Client: The target is a bacterial DUF1905 domain-containing protein: MNPNYSLARFTAILQKSTEKRGWTYVIWPESASFFGTRARVKVRASAEGEVFEGSFMPLGDGNHKLPLKGNFLELIEKEVGDQVSISILERLDTGPTCDIS
The starting antibody Fv is: VH: EVQLVESGGGLVQPGGSLRLSCAASGLSVSDNSMSWVRQAPGKGLEWVSVFLRKGKTYNADSVKGRFTISRDNSKNTLYLQMNSLRAEDTAVYYCARQHTATSMDVWGQGTTVTVSS VL: DIQMTQSPSSLSASVGDRVTITCRASQSIGYYLNWYQQKPGKAPKLLIYAAILLFSGVPSRFSGSGSGTDFTLTISSLQPEDFAIYYCQEFNIKTFQWTFGPGTKVDIK

The two are predicted to dock like this:
């Protein structure tokens, strides 16, 4: 219903893991502050107008990475080194919350 | 004032060929992904082909090997070359701009292709 | 191949009615579903994209919901200009194929 509403928006550069058969992802700086957790967070998000479900994986330093599938990258015509705009539409699960007092 | 205008439709015998054109104004075909969608008389919509902004193309299975989508950026025009035409290709053919990679927001008014003996 | 069905195939309704149209895919298509309106002799108009997002300029009485295999277009209060045929359209990311549903005709009662 709310097509222009988002919980958050960010832009990031597509990166690829240096590991063999590495996969493609974006990093969201300081995402743990937004989510209130350093655990995995499942979301409904959009990139370049295309909606998907994804999982933000914690990096241990207050950041998360969001993997993007190769077929999805082909659809939105993006490759490693390109900038991608990500909108967070909804959290789909509530991971452990780290309350900071 | 974005507009797409299709042309090149007509009557053709089975096995024949036609080339459809889609002249764009208010948008650049080089900056947009573009599609052809057809509608047989009294029937629903059927996707035919797409030219993605960066140059990849895909065809519906029903036309693969017979139809070729192309563009000419200098003329700001999208084309559909149709070969080996069959009676089931009879339809109004629409040109459309992709809004997202999968959705179509700007449509022309269509050009009619009739394949008949 | 992904088969699409729409329900109902046709309906009659009065101005002011809430109208619900469903679209079902034979396999999960995530959010790769769009809704279009078409009036006789006219090209289709995009209403909803990515299953849930309202296209710019489309009245807020239109909404889309669902993901995966089951999708719904809702018109919260039918207006005289809403009598048309409504099509869903899927995209199959595995094959890069687009498929339209068979359409739902909405007539005035």
């Amino acid at each position: 219903m709310n097509p222009n509403y988002s919980l958050a928006r960010f832009t990031a550069i597509l990166q690829k893991s240096t590991e063999k058969r590495g996969w493609t992802y974006v990093i969201w700086p300081e995402s743990a502050s937004f989510f209130g957790t350093r655990a995995r967070v499942k979301v409904r998000a959009s990139a370049e107008g295309e909606v998907f479900e994804g999982s933000f994986m914690p990096l241990g330093d207050g950041n998360h990475k969001l993997p993007l599938k190769g077929n999805f990258l082909e659809l939105i015509e993006k490759e490693v080194g390109d900038q991608v705009s990500i909108s967070i539409l909804e959290r789909l699960d509530t991971g452990p919350t780290c309350d900071i007092s | 004032e974005v507009q797409l205008v299709e042309s090149g439709g007509g009557l053709v015998q089975p096995g024949g060929s036609l080339r459809l054109s889609c002249a764009a104004s208010g948008l650049s075909v080089s900056d947009n992904s573009m599609s052809w969608v057809r509608q047989a008389p009294g029937k629903g919509l059927e996707w035919v082909s797409v030219f993605l902004r960066k140059g990849k193309t895909y065809n519906a299975d029903s036309v693969k090997g017979r139809f070729t989508i192309s563009r000419d950026n200098s003329k700001n025009t999208l084309y559909l070359q149709m070969n080996s035409l069959r009676a089931e290709d009879t339809a109004v053919y629409y040109c459309a701009r992709q809004h997202t990679a999968t959705s179509m927001d700007v449509w022309g008014q269509g050009t009619t292709v009739t394949v008949s003996s | 191949d992904i088969q699409m069905t729409q329900s109902p195939s046709s309906l009659s309704a009065s101005v002011g009615d809430r109208v619900t149209i469903t679209c079902r895919a034979s396999q999960s298509i995530g959010y790769y579903l769009n809704w279009y309106q078409q009036k006789p002799g006219k090209a289709p108009k995009l209403l909803i994209y990515a299953a849930i997002l309202l296209f710019s300029g489309v009245p807020s009485r239109f909404s889309g919901s669902g993901s995966g295999t089951d999708f719904t277009l809702t018109i919260s209060s039918l207006q005289p200009e809403d009598f048309a045929i409504y099509y869903c359209q899927e995209f199959n990311i595995k094959t890069f194929q687009w498929t339209f549903g068979p359409g739902t005709k909405v007539d005035i009662k």
Where do they meet?

Consultant: At helix residues Asn71, Phe72, Glu74 and Leu75, strand residues Arg44 and Glu50 to Glu53, and loops including Pro3, Gly49 and Glu77. Antibody residues carry HC (heavy chain) or LC (light chain); unprefixed residues are the target's. Numbering is sequential along each chain. All structures and binding changes here are computational predictions, not observations.

Client: HC Thr100 touches Gly49 and hydrogen-bonds to Glu50; LC Tyr32 rests against Leu75. Does HC p.Thr100Ala with LC p.Tyr32Val improve binding?

Consultant: No, a large regression is predicted. HC Ala100 keeps Gly49 but lacks a hydroxyl for Glu50, and LC Val32 meets Val51 instead of Leu75. Reduced coverage of hydrophobic Leu75 may contribute.

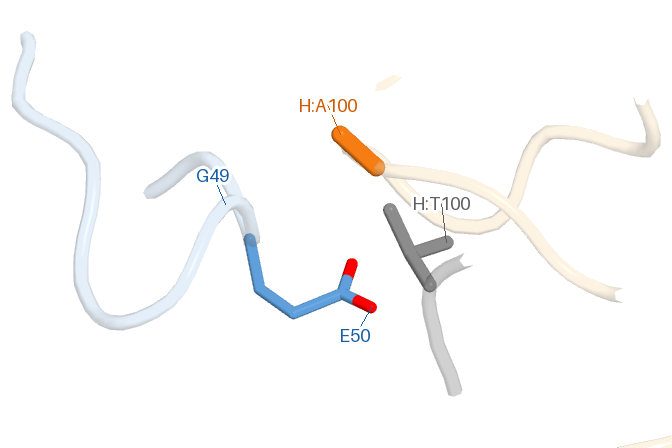
HC p.Thr100Ala near Gly49 and Glu50, with the old side chain gray, the new orange and target residues blue. Only one of the repeated predictions is pictured each time, with dashes for its possible hydrogen bonds; a bond that most other predictions lack is treated as absent in the text.

Client: LC Tyr31 lies against Arg44, Val51 and Glu53, hydrogen-bonding to the last; LC Phe96 touches Glu74 and Leu75. Does LC p.Tyr31Lys with LC p.Phe96Ser disrupt association?

Consultant: Yes, in the model. LC Lys31 brings positive charge near Arg44, and LC Ser96 has no stable contact. Repulsion and lost aromatic packing are both plausible causes.

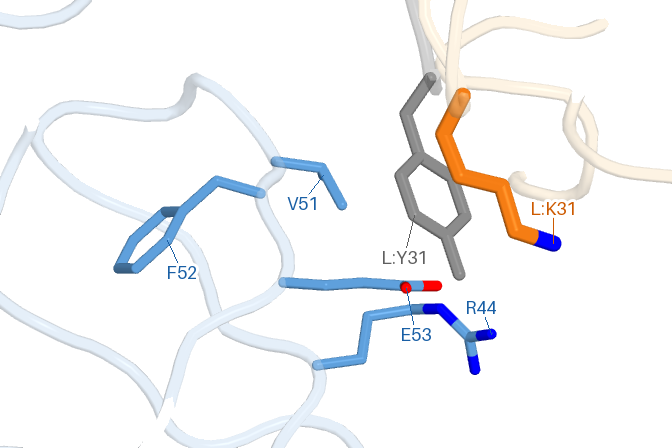
LC p.Tyr31Lys with Arg44, Val51 and Glu53.

Client: LC Leu53 touches Pro3. How would you describe the impact of LC p.Leu53Phe with HC p.Thr100Val, at the Glu50-bonding threonine?

Consultant: Negative, by prediction. LC Phe53 spreads over Met1 to Pro3 and Val51, but HC Val100 cannot bond to Glu50, and its loop neighbours leave Leu75. The extra contact apparently fails to compensate.

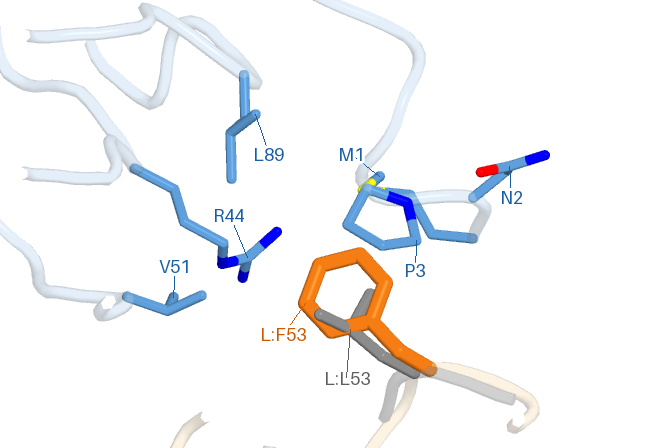
LC p.Leu53Phe near Met1 to Pro3 and Val51, with the old binder overlaid on the new pose.

Client: LC Phe91 contacts Leu75. Is LC p.Phe91Tyr with LC p.Leu53Arg, beside Pro3, an improvement?

Consultant: No, a predicted regression. LC Arg53 trades Pro3 for Val51 and a Ser46 hydrogen bond. LC Tyr91 retains Leu75, though LC Phe96 loses it. Added polarity may suit these greasy surfaces poorly.

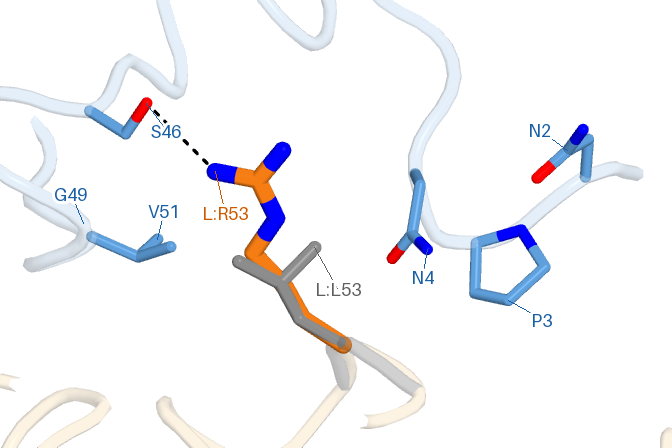
LC p.Leu53Arg with Pro3, Ser46 and Val51.

Client: HC Thr102 touches Leu75 and makes a backbone hydrogen bond to Glu50; LC Ile93 touches Asn71 and Phe72. Do HC p.Thr102His and LC p.Ile93Leu disrupt association?

Consultant: Yes, severely, the prediction says. No reliable binding arrangement emerges, so contacts cannot explain it. Histidine may be too bulky here.

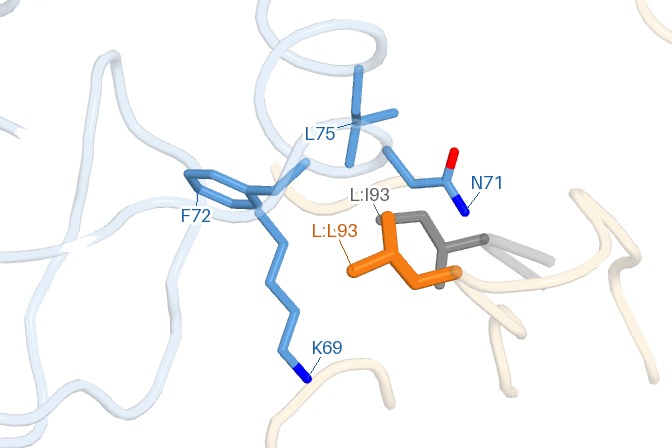
LC p.Ile93Leu with Asn71, Phe72 and Leu75.

Client: What is the impact of LC p.Ile93Leu, by Asn71 and Phe72, with LC p.Leu53Ile, by Pro3?

Consultant: Negligible, as modelled. LC Ile53 keeps Pro3, while LC Leu93 adds Leu75 and a backbone bond to Asn71. Similar hydrophobes seem tolerated, which casts suspicion on HC His102 in the previous variant.

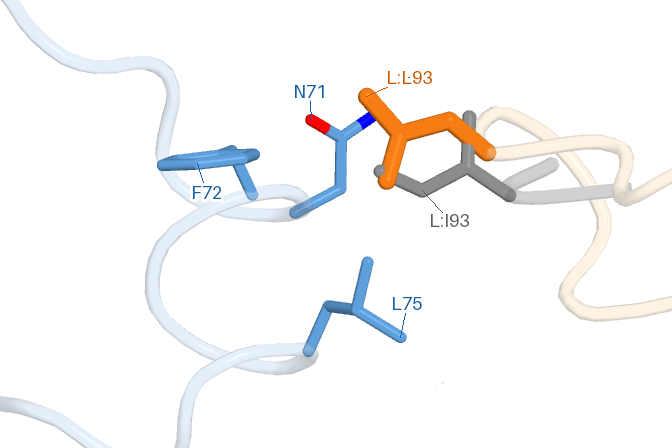
LC p.Ile93Leu beside Asn71, Phe72 and Leu75.

Client: HC Tyr58 hydrogen-bonds to Glu74, and framework residue LC Tyr49 grazes Gly49. Do HC p.Tyr58His and LC p.Tyr49Arg improve binding?

Consultant: No, weaker binding is expected. LC Arg49 bonds to the Gly49 backbone, but the shorter HC His58 hardly reaches Glu74. The exchange may be unfavorable, though neither mutation is isolated.

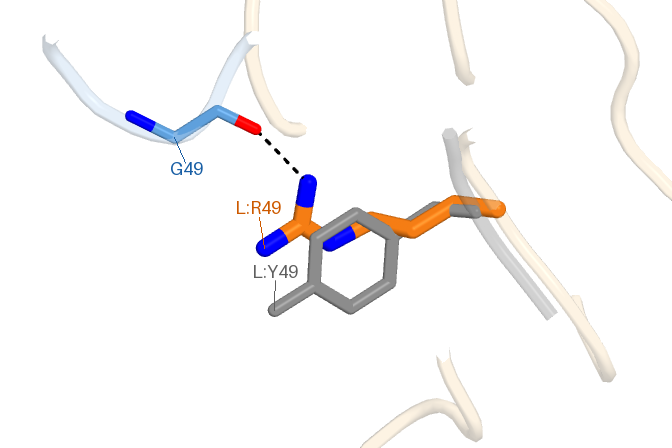
LC p.Tyr49Arg beside Gly49.

Client: Does HC p.Thr102Ile, between Glu50 and Leu75, with LC p.Tyr49Phe, near Gly49, disrupt association?

Consultant: Yes, that is the prediction. HC Ile102 retains Leu75 but loses the backbone bond to Glu50, and LC Phe49 makes no lasting contact. A larger side chain may displace the HC loop.

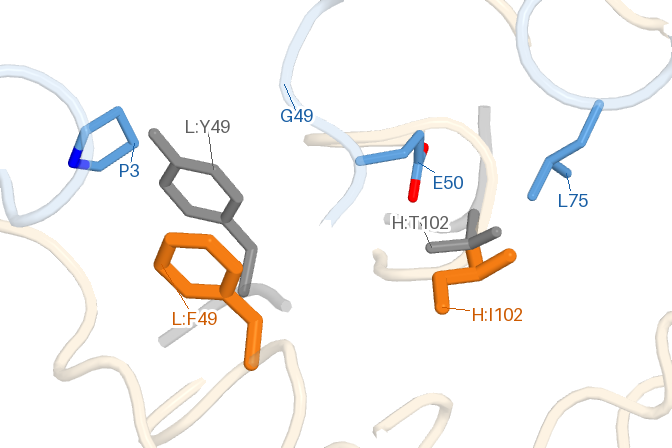
HC p.Thr102Ile and LC p.Tyr49Phe with Gly49, Glu50 and Leu75.

Client: And the impact of LC p.Tyr31Phe, at the Glu53-bonding tyrosine, with LC p.Ile93Met, by Asn71 and Phe72?

Consultant: Negative, computationally. LC Phe31 keeps the packing but loses the hydrogen bond, while LC Met93 adds Leu75. This suggests the hydroxyl matters, although LC Tyr32 also leaves Leu75.

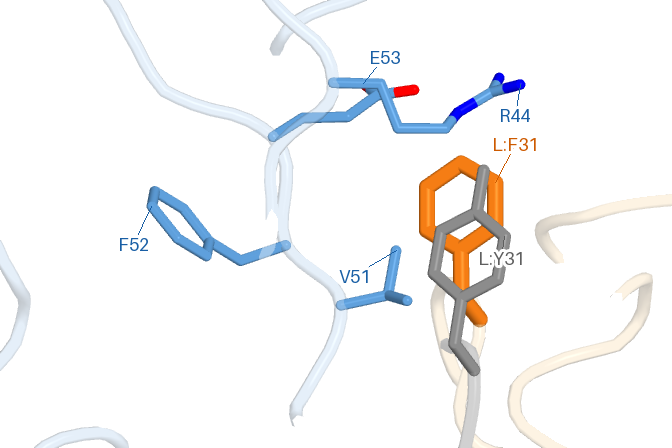
LC p.Tyr31Phe with Arg44, Val51 and Glu53.

Client: The HC Arg53 backbone bonds to Glu77. Is HC p.Arg53Met with LC p.Phe91Asp, against Leu75, an improvement?

Consultant: No, a large predicted regression, with no trustworthy placement. Burying aspartate against Leu75 would be costly, and so might removing positive charge near Glu77.

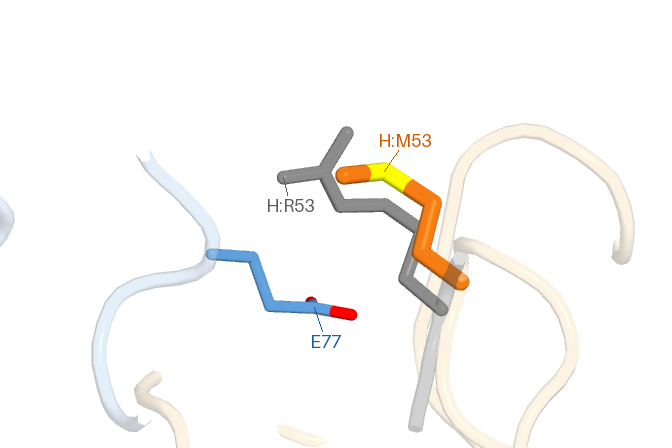
HC p.Arg53Met near Glu77.

Client: LC Ile52 touches Arg44. Does LC p.Ile52Leu with HC p.Thr100His, beside Gly49 and Glu50, disrupt association?

Consultant: Yes, according to the model. HC His100 bonds to the Glu48 backbone instead of Glu50; LC Leu52 keeps Arg44 and adds a backbone bond to Met1. These contacts do not clearly explain the decline.

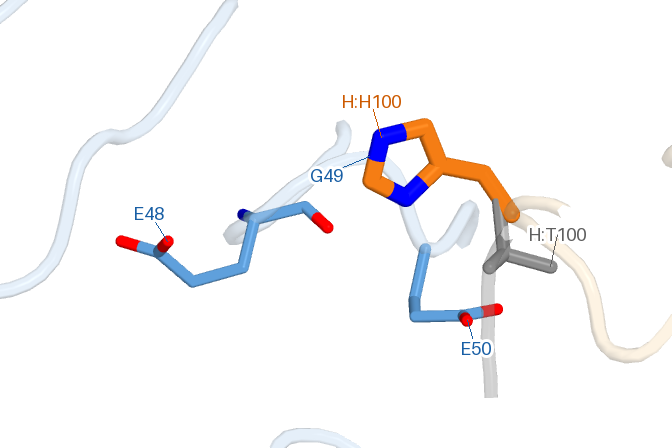
HC p.Thr100His with Glu48, Gly49 and Glu50.

Client: How about HC p.Arg53Tyr, at Glu77, with HC p.Thr102His, at Glu50 and Leu75?

Consultant: The predicted impact is strongly negative, and the pose is uncertain. Both HC His102 variants behave this way, consistent with crowding, but losing the arginine could also contribute.

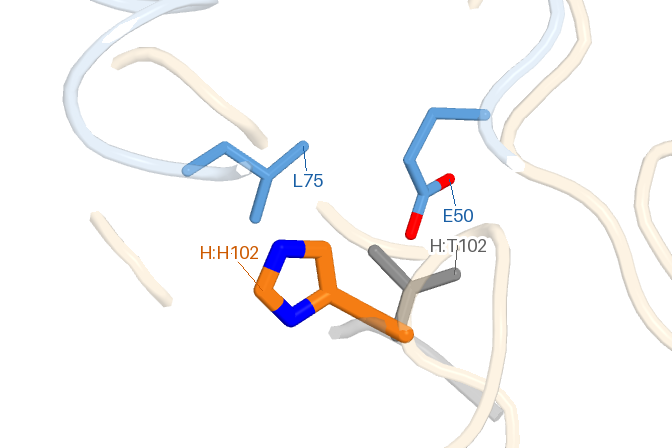
HC p.Thr102His near Glu50 and Leu75, with the variant overlaid on the earlier pose.

Client: HC Ser33 brushes Glu77, and HC Lys56 forms a salt bridge with Glu74. Do HC p.Ser33Asp and HC p.Lys56Ser improve binding?

Consultant: No, a modelled regression. HC Asp33 puts negative charge near Glu77, and HC Ser56 loses the bridge. Both changes probably suit this acidic patch poorly.

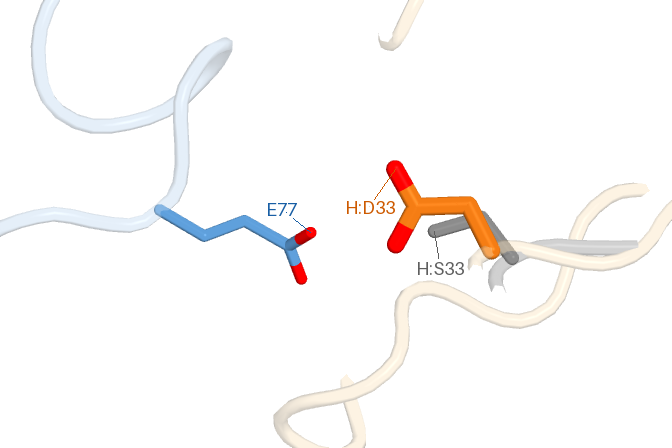
HC p.Ser33Asp near Glu77.

Client: HC Leu52 skims Glu77. Does HC p.Leu52Arg with LC p.Leu53Tyr, at Pro3, disrupt association?

Consultant: No, association is predicted to be promoted, and this variant becomes the parent sequence. HC Arg52 lies against Glu77 and bonds to the Leu75 backbone; LC Tyr53 covers Met1 to Pro3 and Val51. Charge complementarity plausibly helps, even though HC Thr100 loses its Glu50 bond.

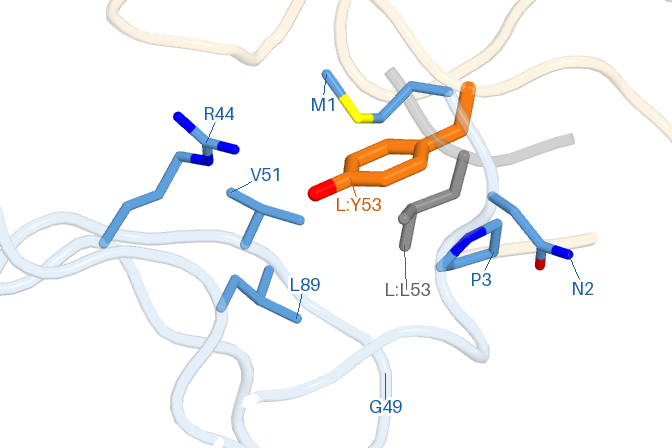
LC p.Leu53Tyr with Met1 to Pro3 and Val51.

Client: What is the impact of HC p.Arg52Asp, at Leu75 and Glu77, with LC p.Tyr31Arg, at Arg44, Val51 and Glu53?

Consultant: Strongly negative against the new parent sequence, by prediction. HC Asp52 sits beside Glu77, and LC Arg31 beside Arg44. Like-charge repulsion probably outweighs the new salt bridge from LC Arg31 to Glu53.

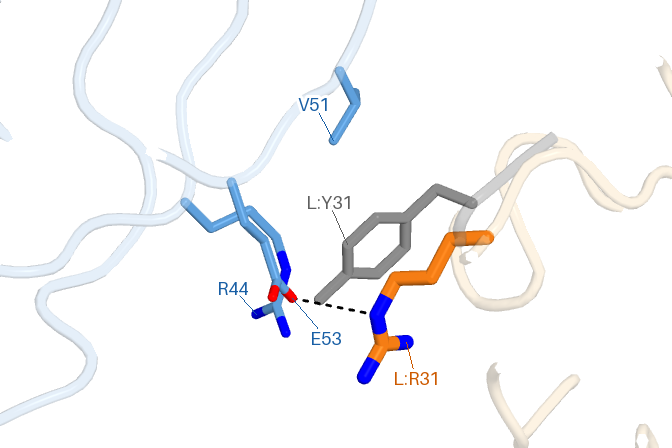
LC p.Tyr31Arg with Arg44, Val51 and Glu53.

Client: HC Ser28 has no persistent contact, while LC Tyr53 covers Met1 to Pro3 and Val51. Is HC p.Ser28Thr with LC p.Tyr53Leu an improvement?

Consultant: Yes, a predicted improvement, so both carry forward. HC Thr28 stays clear of the target, LC Leu53 touches Asn4 and Val51, and HC Thr100 regains its Glu50 bond. The aromatic ring appears unnecessary, though either mutation could underlie the gain.

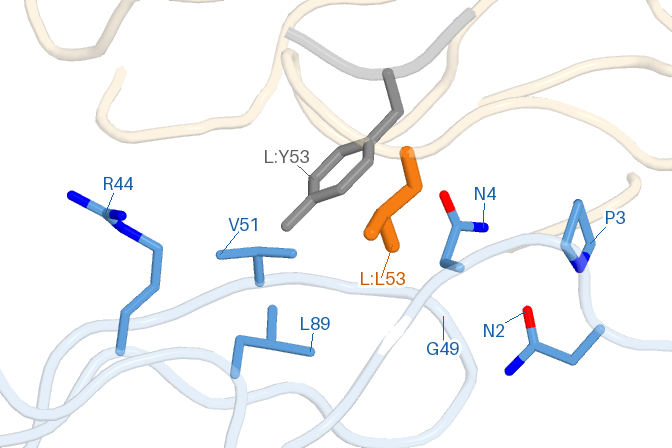
LC p.Tyr53Leu with Pro3, Asn4 and Val51.

Client: Which design is best overall?

Consultant: That last variant, predicted to bind far better than the start: VH: EVQLVESGGGLVQPGGSLRLSCAASGLTVSDNSMSWVRQAPGKGLEWVSVFRRKGKTYNADSVKGRFTISRDNSKNTLYLQMNSLRAEDTAVYYCARQHTATSMDVWGQGTTVTVSS VL: DIQMTQSPSSLSASVGDRVTITCRASQSIGYYLNWYQQKPGKAPKLLIYAAILLFSGVPSRFSGSGSGTDFTLTISSLQPEDFAIYYCQEFNIKTFQWTFGPGTKVDIK
Only HC p.Ser28Thr and HC p.Leu52Arg remain. In this confidently modelled interface, HC Arg52 forms a salt bridge with Glu77 and bonds to the Glu74 and Leu75 backbones, making it the likelier contributor.

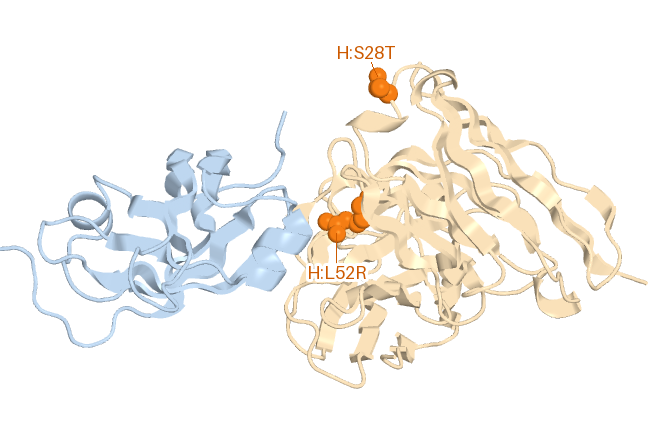
The final complex, target pale blue and binder pale orange, with changed side chains as orange spheres.

Client: So what does this target want?

Consultant: The predictions favor positive side chains facing Glu74 and Glu77: HC Arg52, HC Arg53 and HC Lys56. They favor small, polar HC Thr100 and HC Thr102 at Glu50, and aromatic LC Tyr32, LC Phe91 and LC Phe96 around Leu75. LC Tyr31 offers both ring and hydroxyl to Arg44, Val51 and Glu53, while leucine or isoleucine suits LC 53 and LC 93.

They disfavor acids near Glu77 or Leu75, positive charge at LC 31, and bulk at HC 102. Because mutations come in pairs, each single-position preference remains an inference.